Binder design problems for the SWIM zinc finger domain protein

The target is the SWIM zinc finger domain protein from Solobacterium moorei.

Target sequence: MGLLELASTRSIYRGLSYYRSGAVLSASFDNKHTITAKVKGSNCEKYDVRIDLDNPRKCKCTCPHAQSRNYCKHMVAVYFYIHPFLADFKYRIIMDVLREDTKRKQDEYESIKRQVMAMSIDELRNYVINSMIEENYHNQGYDDYEDETDMELYDLFWEDKE

Starting design, a 69-residue minibinder: RRRRRRRRRRRRLRRKMIELRAVKEAIAALARALRRGGGDTIALMREFRELEEEYREVAQEIAELAREL

Structure prediction before any mutation:
Amino acid sequence: MGLLELASTRSIYRGLSYYRSGAVLSASFDNKHTITAKVKGSNCEKYDVRIDLDNPRKCKCTCPHAQSRNYCKHMVAVYFYIHPFLADFKYRIIMDVLREDTKRKQDEYESIKRQVMAMSIDELRNYVINSMIEENYHNQGYDDYEDETDMELYDLFWEDKE
Amino acid sequence: RRRRRRRRRRRRLRRKMIELRAVKEAIAALARALRRGGGDTIALMREFRELEEEYREVAQEIAELAREL
């Protein structure tokens, strides 16, 4: 089990961000699996970092968060510094997911906008009326389909219409 | 509830497909670096092994998600 499996999701994202911003000042292998590095922190602070690729428990950092046996973002930044293709892989996933989420939300907005802009005043009024009726129905304690049993009764009645 | 679960599962599958594409591109870039030479071969081969493991895990998750849809 390696450093990235043990580090928290926050430490992984923050560590990747640190790496990409150039916070890893230097890193060198002491042997085949141990790396010693210096990482820039806030306010011109510099932390001494050591990571061990074979035994993550031997990882050390002089930052405050590492003192609690946590795997800090500085250790993760060093890990990405010596694994730049893995870092690019992780970064590309983040950027692609964000781009797709943004596009999906925009597409949903544009679809809703087209639908609303095509409605007549009478259609808009009917839509609002039905929405207010449906909201009152849900406010009477029959909200969300939280139980399959509740959906089963509804589906049985309307099965062929969907 | 069932409809919400299917939407979440489809979203997870789409994100895993993004991961699959990204890992394939990373492996290809690393392979080009190995052919070009001039880098630390031992370090590059370590990264290659890591990326192949990621590929296998992502592919397995995609298969599991697709089977449940």

Every structure and binding effect below is computed, not measured, so read each one as a prediction.

Problem: Take the starting design as the template, the best design so far. Does the Ala26Tyr, Leu51Val variant, with one change in each binder helix, enhance binding to the target?

Solution: No, it is predicted to reduce binding, and the template stays as it is. Ala26Tyr puts a large aromatic ring on helix 1, while Leu51Val trims a nonpolar side chain on helix 2. Neither the template nor the variant has a modelled pose that can be trusted, so there are no contacts to explain the result.

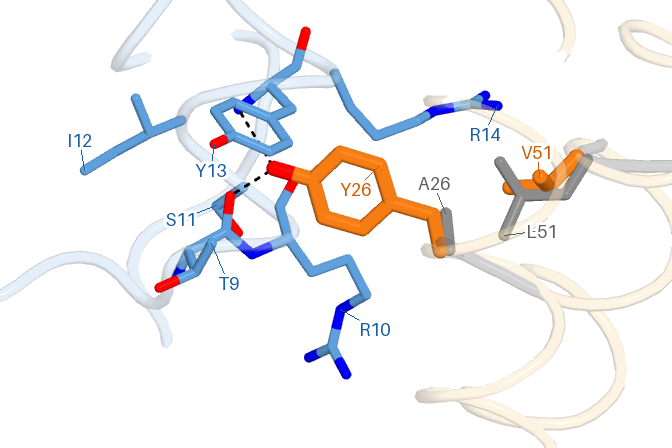
Close-up of Ala26Tyr and Leu51Val, old side chains gray, new ones orange and target residues Thr9 to Arg14 blue, with the old binder laid onto the new pose. Throughout, dashed lines are the polar contacts of just the one model drawn; the text goes by what most predictions agree on, which may be fewer bonds.

Problem: Would Val23Ala on helix 1, together with Arg46Glu and Leu51Gln on helix 2, likely compromise the hold of the binder on the target?

Solution: Yes, the hold is predicted to weaken, and the template is kept. The changes shrink one nonpolar side chain, reverse a charge and make another nonpolar position polar. Again neither design has a dependable pose, so the contacts cannot say which change matters.

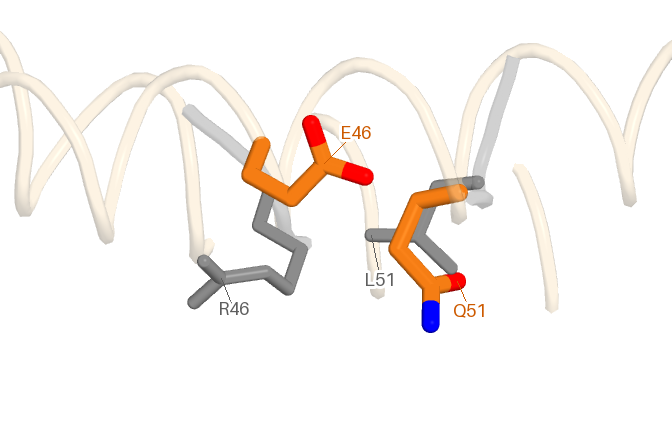
Close-up of Arg46Glu and Leu51Gln, with the old binder laid onto the new pose and no target residue close enough to be drawn.

Problem: Would Ala26Phe and Leu30Val on helix 1, with Ala43Ile on helix 2, be considered affinity-maturing changes?

Solution: Yes, as a set they are predicted to mature affinity by a large margin, and all three enter the template. A confident pose now appears. Phe26 lies against the target's Asp88, Phe89 and Arg92, Val30 against its Phe85, and Ile43 against its Phe29 and Ile82. The likely reason is that nonpolar side chains now meet a largely nonpolar patch of the target. The three changes arrive together, so none can be credited alone.

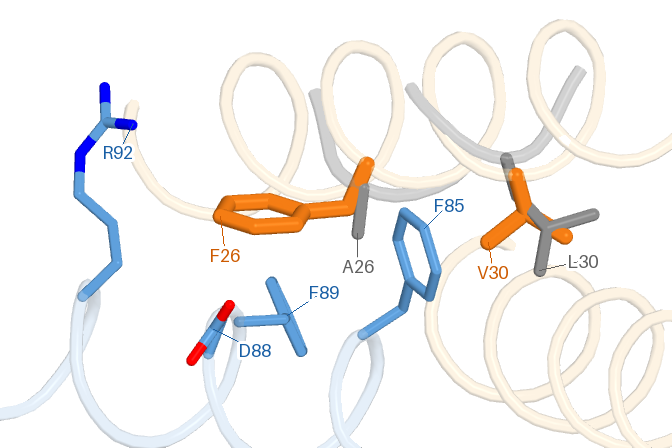
Close-up of Ala26Phe and Leu30Val beside target residues Phe85, Asp88, Phe89 and Arg92.

Problem: In a hypothetical where the template acquires Glu19Arg on helix 1 and Arg46Phe and Glu54Met on helix 2, which direction would binding move?

Solution: Downward, and far, by prediction; the template is unchanged. In it, Glu19 packs against the target's Ile93. Arg46 packs against Leu53 and His83 and pairs with Asp54, while Glu54 rests on Phe89 and pairs with Lys90. The variant has no reliable pose. Phe46 and Met54 carry no charge, so losing both salt bridges may contribute, though the three changes cannot be separated.

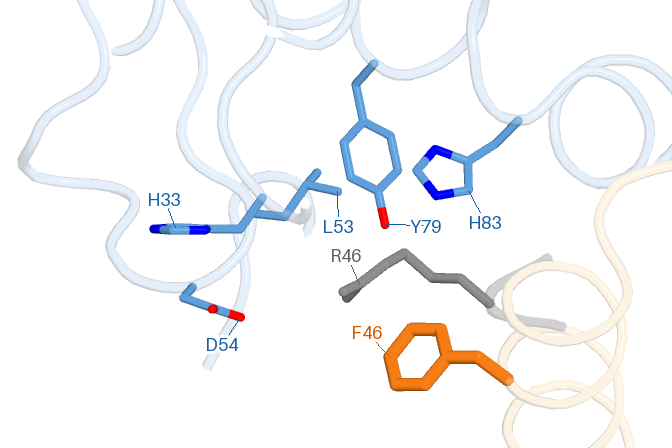
Close-up of Arg46Phe beside target residues His33, Leu53, Asp54, Tyr79 and His83.

Problem: Where does the Glu25Asp, Glu47Ser variant, with one change in each helix, stand relative to the template in binding the target?

Solution: Far behind it, by prediction, so the template is retained. Glu25 forms a salt bridge with the target's Arg92. Glu47 packs on His83 and Phe85, and its side chain hydrogen-bonds to the backbone of Phe85 and Leu86. No trustworthy pose remains in the variant. Asp keeps the charge but is shorter, and Ser is both short and uncharged, so either may fail to keep its predecessor's contacts.

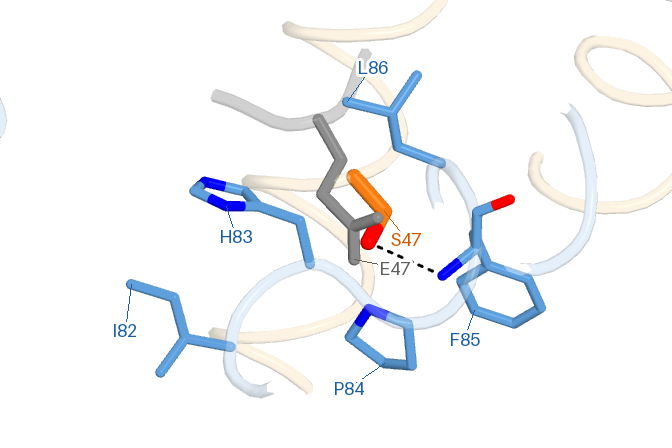
Close-up of Glu47Ser beside target residues Ile82, His83, Pro84, Phe85 and Leu86.

Problem: Does the variant with Arg14Pro and Glu19Tyr on helix 1 and Glu54Thr on helix 2 enhance binding?

Solution: No, it is predicted to reduce binding greatly, and the template stands. There, Arg14 pairs with the target's Glu100, Glu19 packs on Ile93, and Glu54 touches Phe89 and pairs with Lys90. The model gives no firm pose for the variant. Proline tends to disrupt a helix, which is a plausible cause, but the other two changes may share the blame.

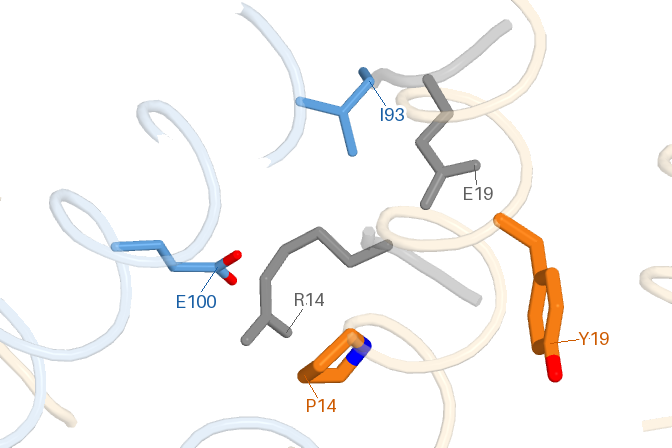
Close-up of Glu19Tyr and Arg14Pro beside target residues Ile93 and Glu100, with the variant laid onto the earlier design's pose.

Problem: Would Arg14Tyr, Arg15Asn and Val23Phe, all on helix 1, likely compromise the binder's hold on the target?

Solution: Yes, the predicted loss is large, and none of the changes is adopted. In the template Arg14 pairs with the target's Glu100. Arg15 pairs with Asp150 but also sits near the like-charged Arg104. Val23 packs on Phe89. The variant yields no pose worth reading. Tyr and Asn cannot replace the two positive charges, which may matter here; the effect of the larger Phe23 cannot be isolated.

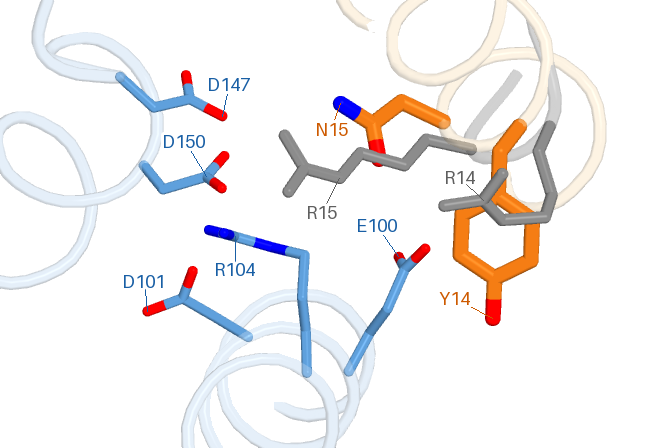
Close-up of Arg15Asn and Arg14Tyr beside target residues Glu100, Asp101, Arg104, Asp147 and Asp150, with the variant laid onto the earlier design's pose.

Problem: Would Arg46Gln, a single change on helix 2, be considered affinity-maturing?

Solution: No, predicted affinity stays flat, and the template keeps Arg46. The arginine packs on the target's Leu53 and His83 and pairs with Asp54. Gln46 gives up Leu53 and the salt bridge, but still packs on His83 and gains a hydrogen bond to it. That polar contact perhaps offsets the lost charge pair. Elsewhere, Ile18 of the binder gains a contact with the target's Val97, while Arg14 replaces Arg15 as the arginine crowding Arg104.

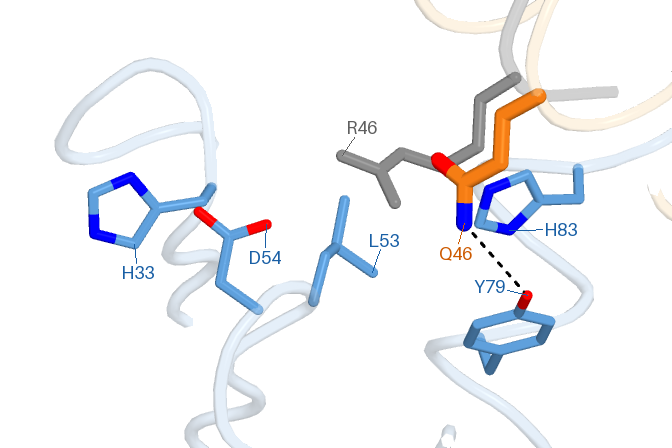
Close-up of Arg46Gln beside target residues His33, Leu53, Asp54, Tyr79 and His83.

Problem: If the template acquires Glu19Ala and Ala29Ser on helix 1 and Glu47Ser on helix 2, which direction would binding move?

Solution: Sharply downward, by prediction, and the template does not change. It has Glu19 against the target's Ile93, Ala29 against Phe85, and Glu47 packed on His83 and Phe85 while bonding to the backbone of Phe85 and Leu86. The variant has no settled pose. Ser29 puts a polar group where a nonpolar one met Phe85, and Ser47 is too short to reach as far as Glu. Either could contribute, as could the trimmed Ala19.

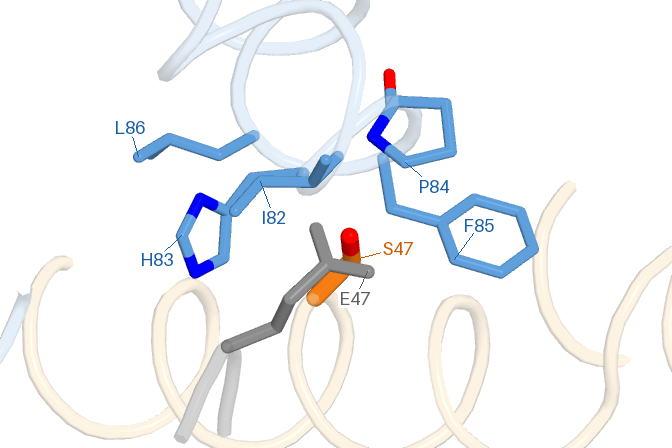
Close-up of Glu47Ser beside target residues Ile82, His83, Pro84, Phe85 and Leu86.

Problem: Where does the Glu50Met variant, a single change on helix 2, stand relative to the template in binding the target?

Solution: Ahead of it, by prediction, and Met50 joins the template. Glu50 packs on the target's Tyr79 and hydrogen-bonds to it; Met50 instead packs on His83 and Leu86. A nonpolar side chain probably suits Leu86 better than a charged one. The gain outweighs some losses: Ile42 leaves Lys32, Leu51 leaves Leu86, and Arg46 trades its salt bridge with Asp54 for a hydrogen bond to His83.

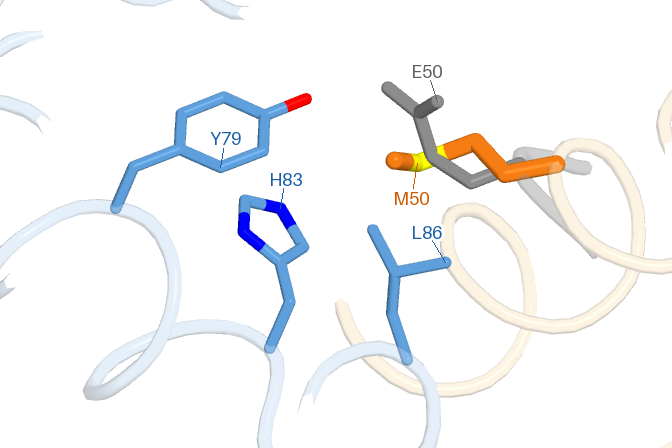
Close-up of Glu50Met beside target residues Tyr79, His83 and Leu86.

Problem: Does the Arg11Ile, Glu19Ile variant, with both changes on helix 1, enhance binding?

Solution: Yes, it is predicted to enhance binding, and both changes enter the template. Arg11 packs on and pairs with the target's Asp147, but lies close to the like-charged Arg104. Ile11 packs on Arg104 without that repulsion, a likely benefit. Ile19 still packs on Ile93, now nonpolar against nonpolar. The pose also shifts: Arg7 nears Arg104 and pairs with Glu108, while Glu54 loses its salt bridge with Lys90. The share of each change is unknown.

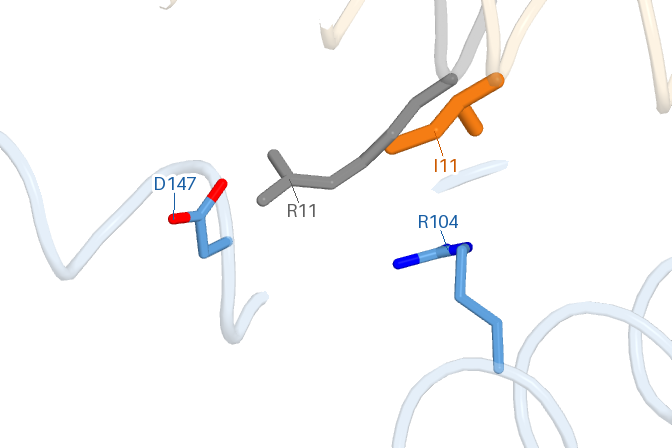
Close-up of Arg11Ile beside target residues Arg104 and Asp147.

Problem: Would Ala22Gly on helix 1, with Leu44Asn and Glu54Ile on helix 2, likely compromise the binder's hold?

Solution: Yes, severely, by prediction, so the template remains. In it, Ala22 and Glu54 pack on the target's Phe89, and Leu44 on Phe85. The variant loses its confident pose. Asn44 is polar where Leu44 met an aromatic ring, a plausible weakness, but this variant alone cannot separate it from the other two changes.

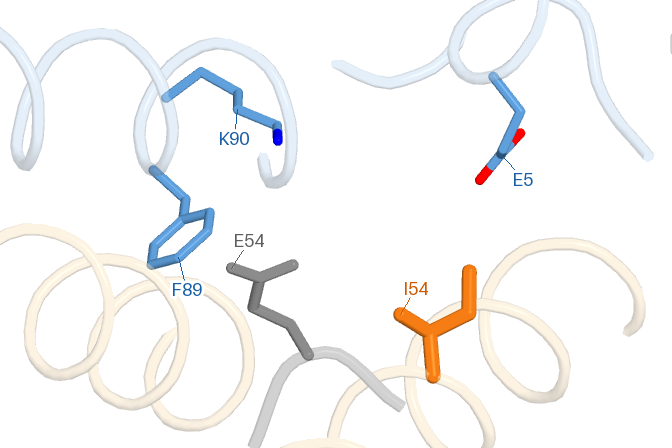
Close-up of Glu54Ile beside target residues Glu5, Phe89 and Lys90, with the variant laid onto the earlier design's pose.

Problem: Would Arg9Leu and Ala22Gly on helix 1, with Glu47Thr on helix 2, be considered affinity-maturing changes?

Solution: No, they are predicted to erode affinity badly, and the template is kept. Here the variant's contacts can be read. Position 9 has no steady contact with the target before or after. Gly22 only grazes Phe89 and Ile93, where Ala22 packs on Phe89. Thr47 packs on Leu86 but loses His83, Phe85 and the hydrogen bonds to the backbone of Phe85 and Leu86. Thr is shorter than Glu and uncharged, which probably costs those contacts.

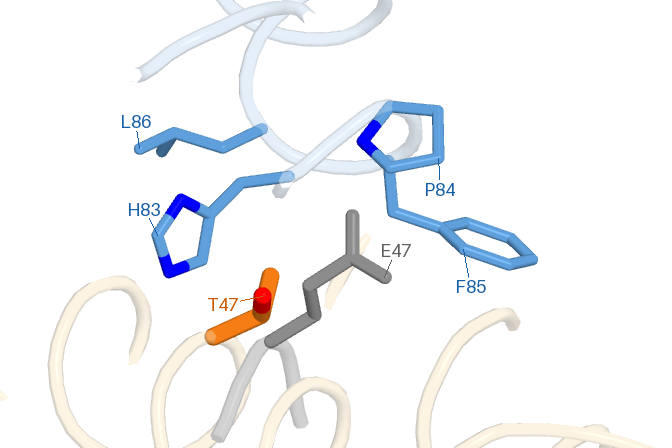
Close-up of Glu47Thr beside target residues His83, Pro84, Phe85 and Leu86.

Problem: In a hypothetical where the template acquires Ala33Val on helix 1 and Leu51Trp on helix 2, which direction would binding move?

Solution: Downward by a wide margin, according to the prediction, and the template is untouched. Ala33 packs on the target's Phe85 and Leu51 on its Phe89. The variant has no dependable pose. Both new side chains are bulkier, Trp especially, so crowding is a reasonable suspicion, though the contacts cannot confirm it or say which change is responsible.

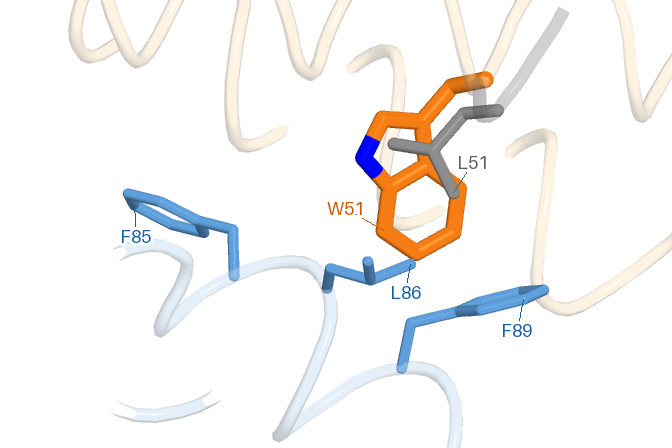
Close-up of Leu51Trp beside target residues Phe85, Leu86 and Phe89.

Problem: Where does the Leu44Asn variant, now a single change on helix 2, stand relative to the template?

Solution: Far behind it, by prediction, and Leu44 stays. Leu44 packs on the target's Phe85, and with Asn44 the confident pose is gone. Since nothing else changes, the predicted loss belongs to this position. A polar amide is probably a poor partner for a nonpolar aromatic ring.

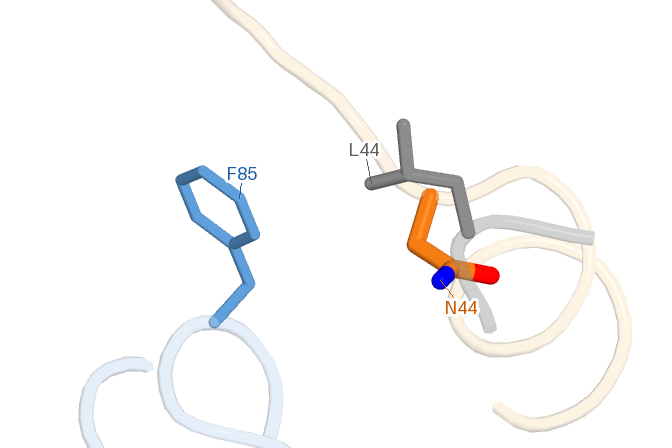
Close-up of Leu44Asn beside target residue Phe85.

Problem: Does the variant with Arg14Thr on helix 1 and Asp40Asn in the loop enhance binding?

Solution: No, predicted binding is essentially unaltered, and the template keeps Arg14 and Asp40. Arg14 packs on and pairs with the target's Glu100; Thr14 keeps the packing but, being uncharged, loses the salt bridge. Asp40 has no steady contact, and Asn40 makes only a faint one with Phe29. Arg46 gains a hydrogen bond to Tyr79, which may help to balance the loss.

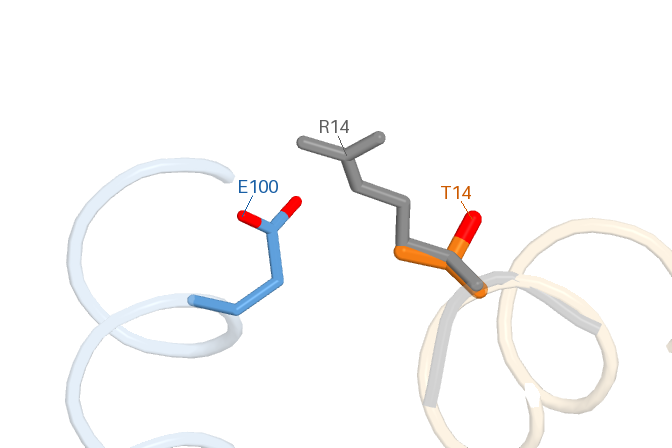
Close-up of Arg14Thr beside target residue Glu100.

The best design overall is therefore the template carrying Arg11Ile, Glu19Ile, Ala26Phe, Leu30Val, Ala43Ile and Glu50Met, predicted to be far better than the starting design.

Final design: RRRRRRRRRRIRLRRKMIILRAVKEFIAAVARALRRGGGDTIILMREFRMLEEEYREVAQEIAELAREL

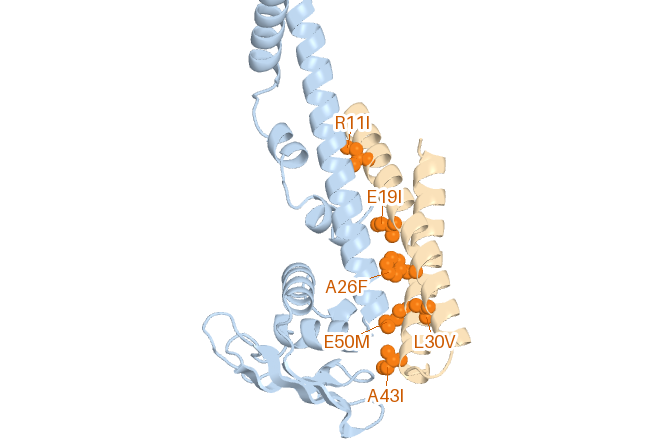
The whole final complex, target pale blue and binder pale orange, with the side chains that differ from the start shown as orange spheres.

What does this target want from a binder? The predictions favor two helices that present nonpolar side chains to the target's Phe85 and Phe89 and their neighbors. On helix 1, Ala22, Val23, Phe26, Ala29, Val30 and Ala33 fill this role, with Ile19 on Ile93; on helix 2, Ile43, Leu44, Met50 and Leu51 do. Leu44 has the clearest support, because Asn there fails even as a lone change. Met50 is also backed by a single change.

Glu47 appears to need both its length and its hydrogen-bonding side chain: Ser and Thr accompany large predicted losses, though always alongside other changes. Toward the start of helix 1, charged side chains suit a charged stretch of the target, with Arg8 pairing with Glu146, Arg14 with Glu100 and Arg15 with Asp101, and further along Glu25 pairs with Arg92. Not every such pair is essential, since Arg14Thr and Arg46Gln leave predicted binding about level.

The predictions advise against polar side chains facing Phe85 and against shortening Glu47. They also give reason for caution, short of proof, about proline within helix 1, glycine at position 22, tryptophan at position 51 and replacements for Glu54, because each was tried only in combination.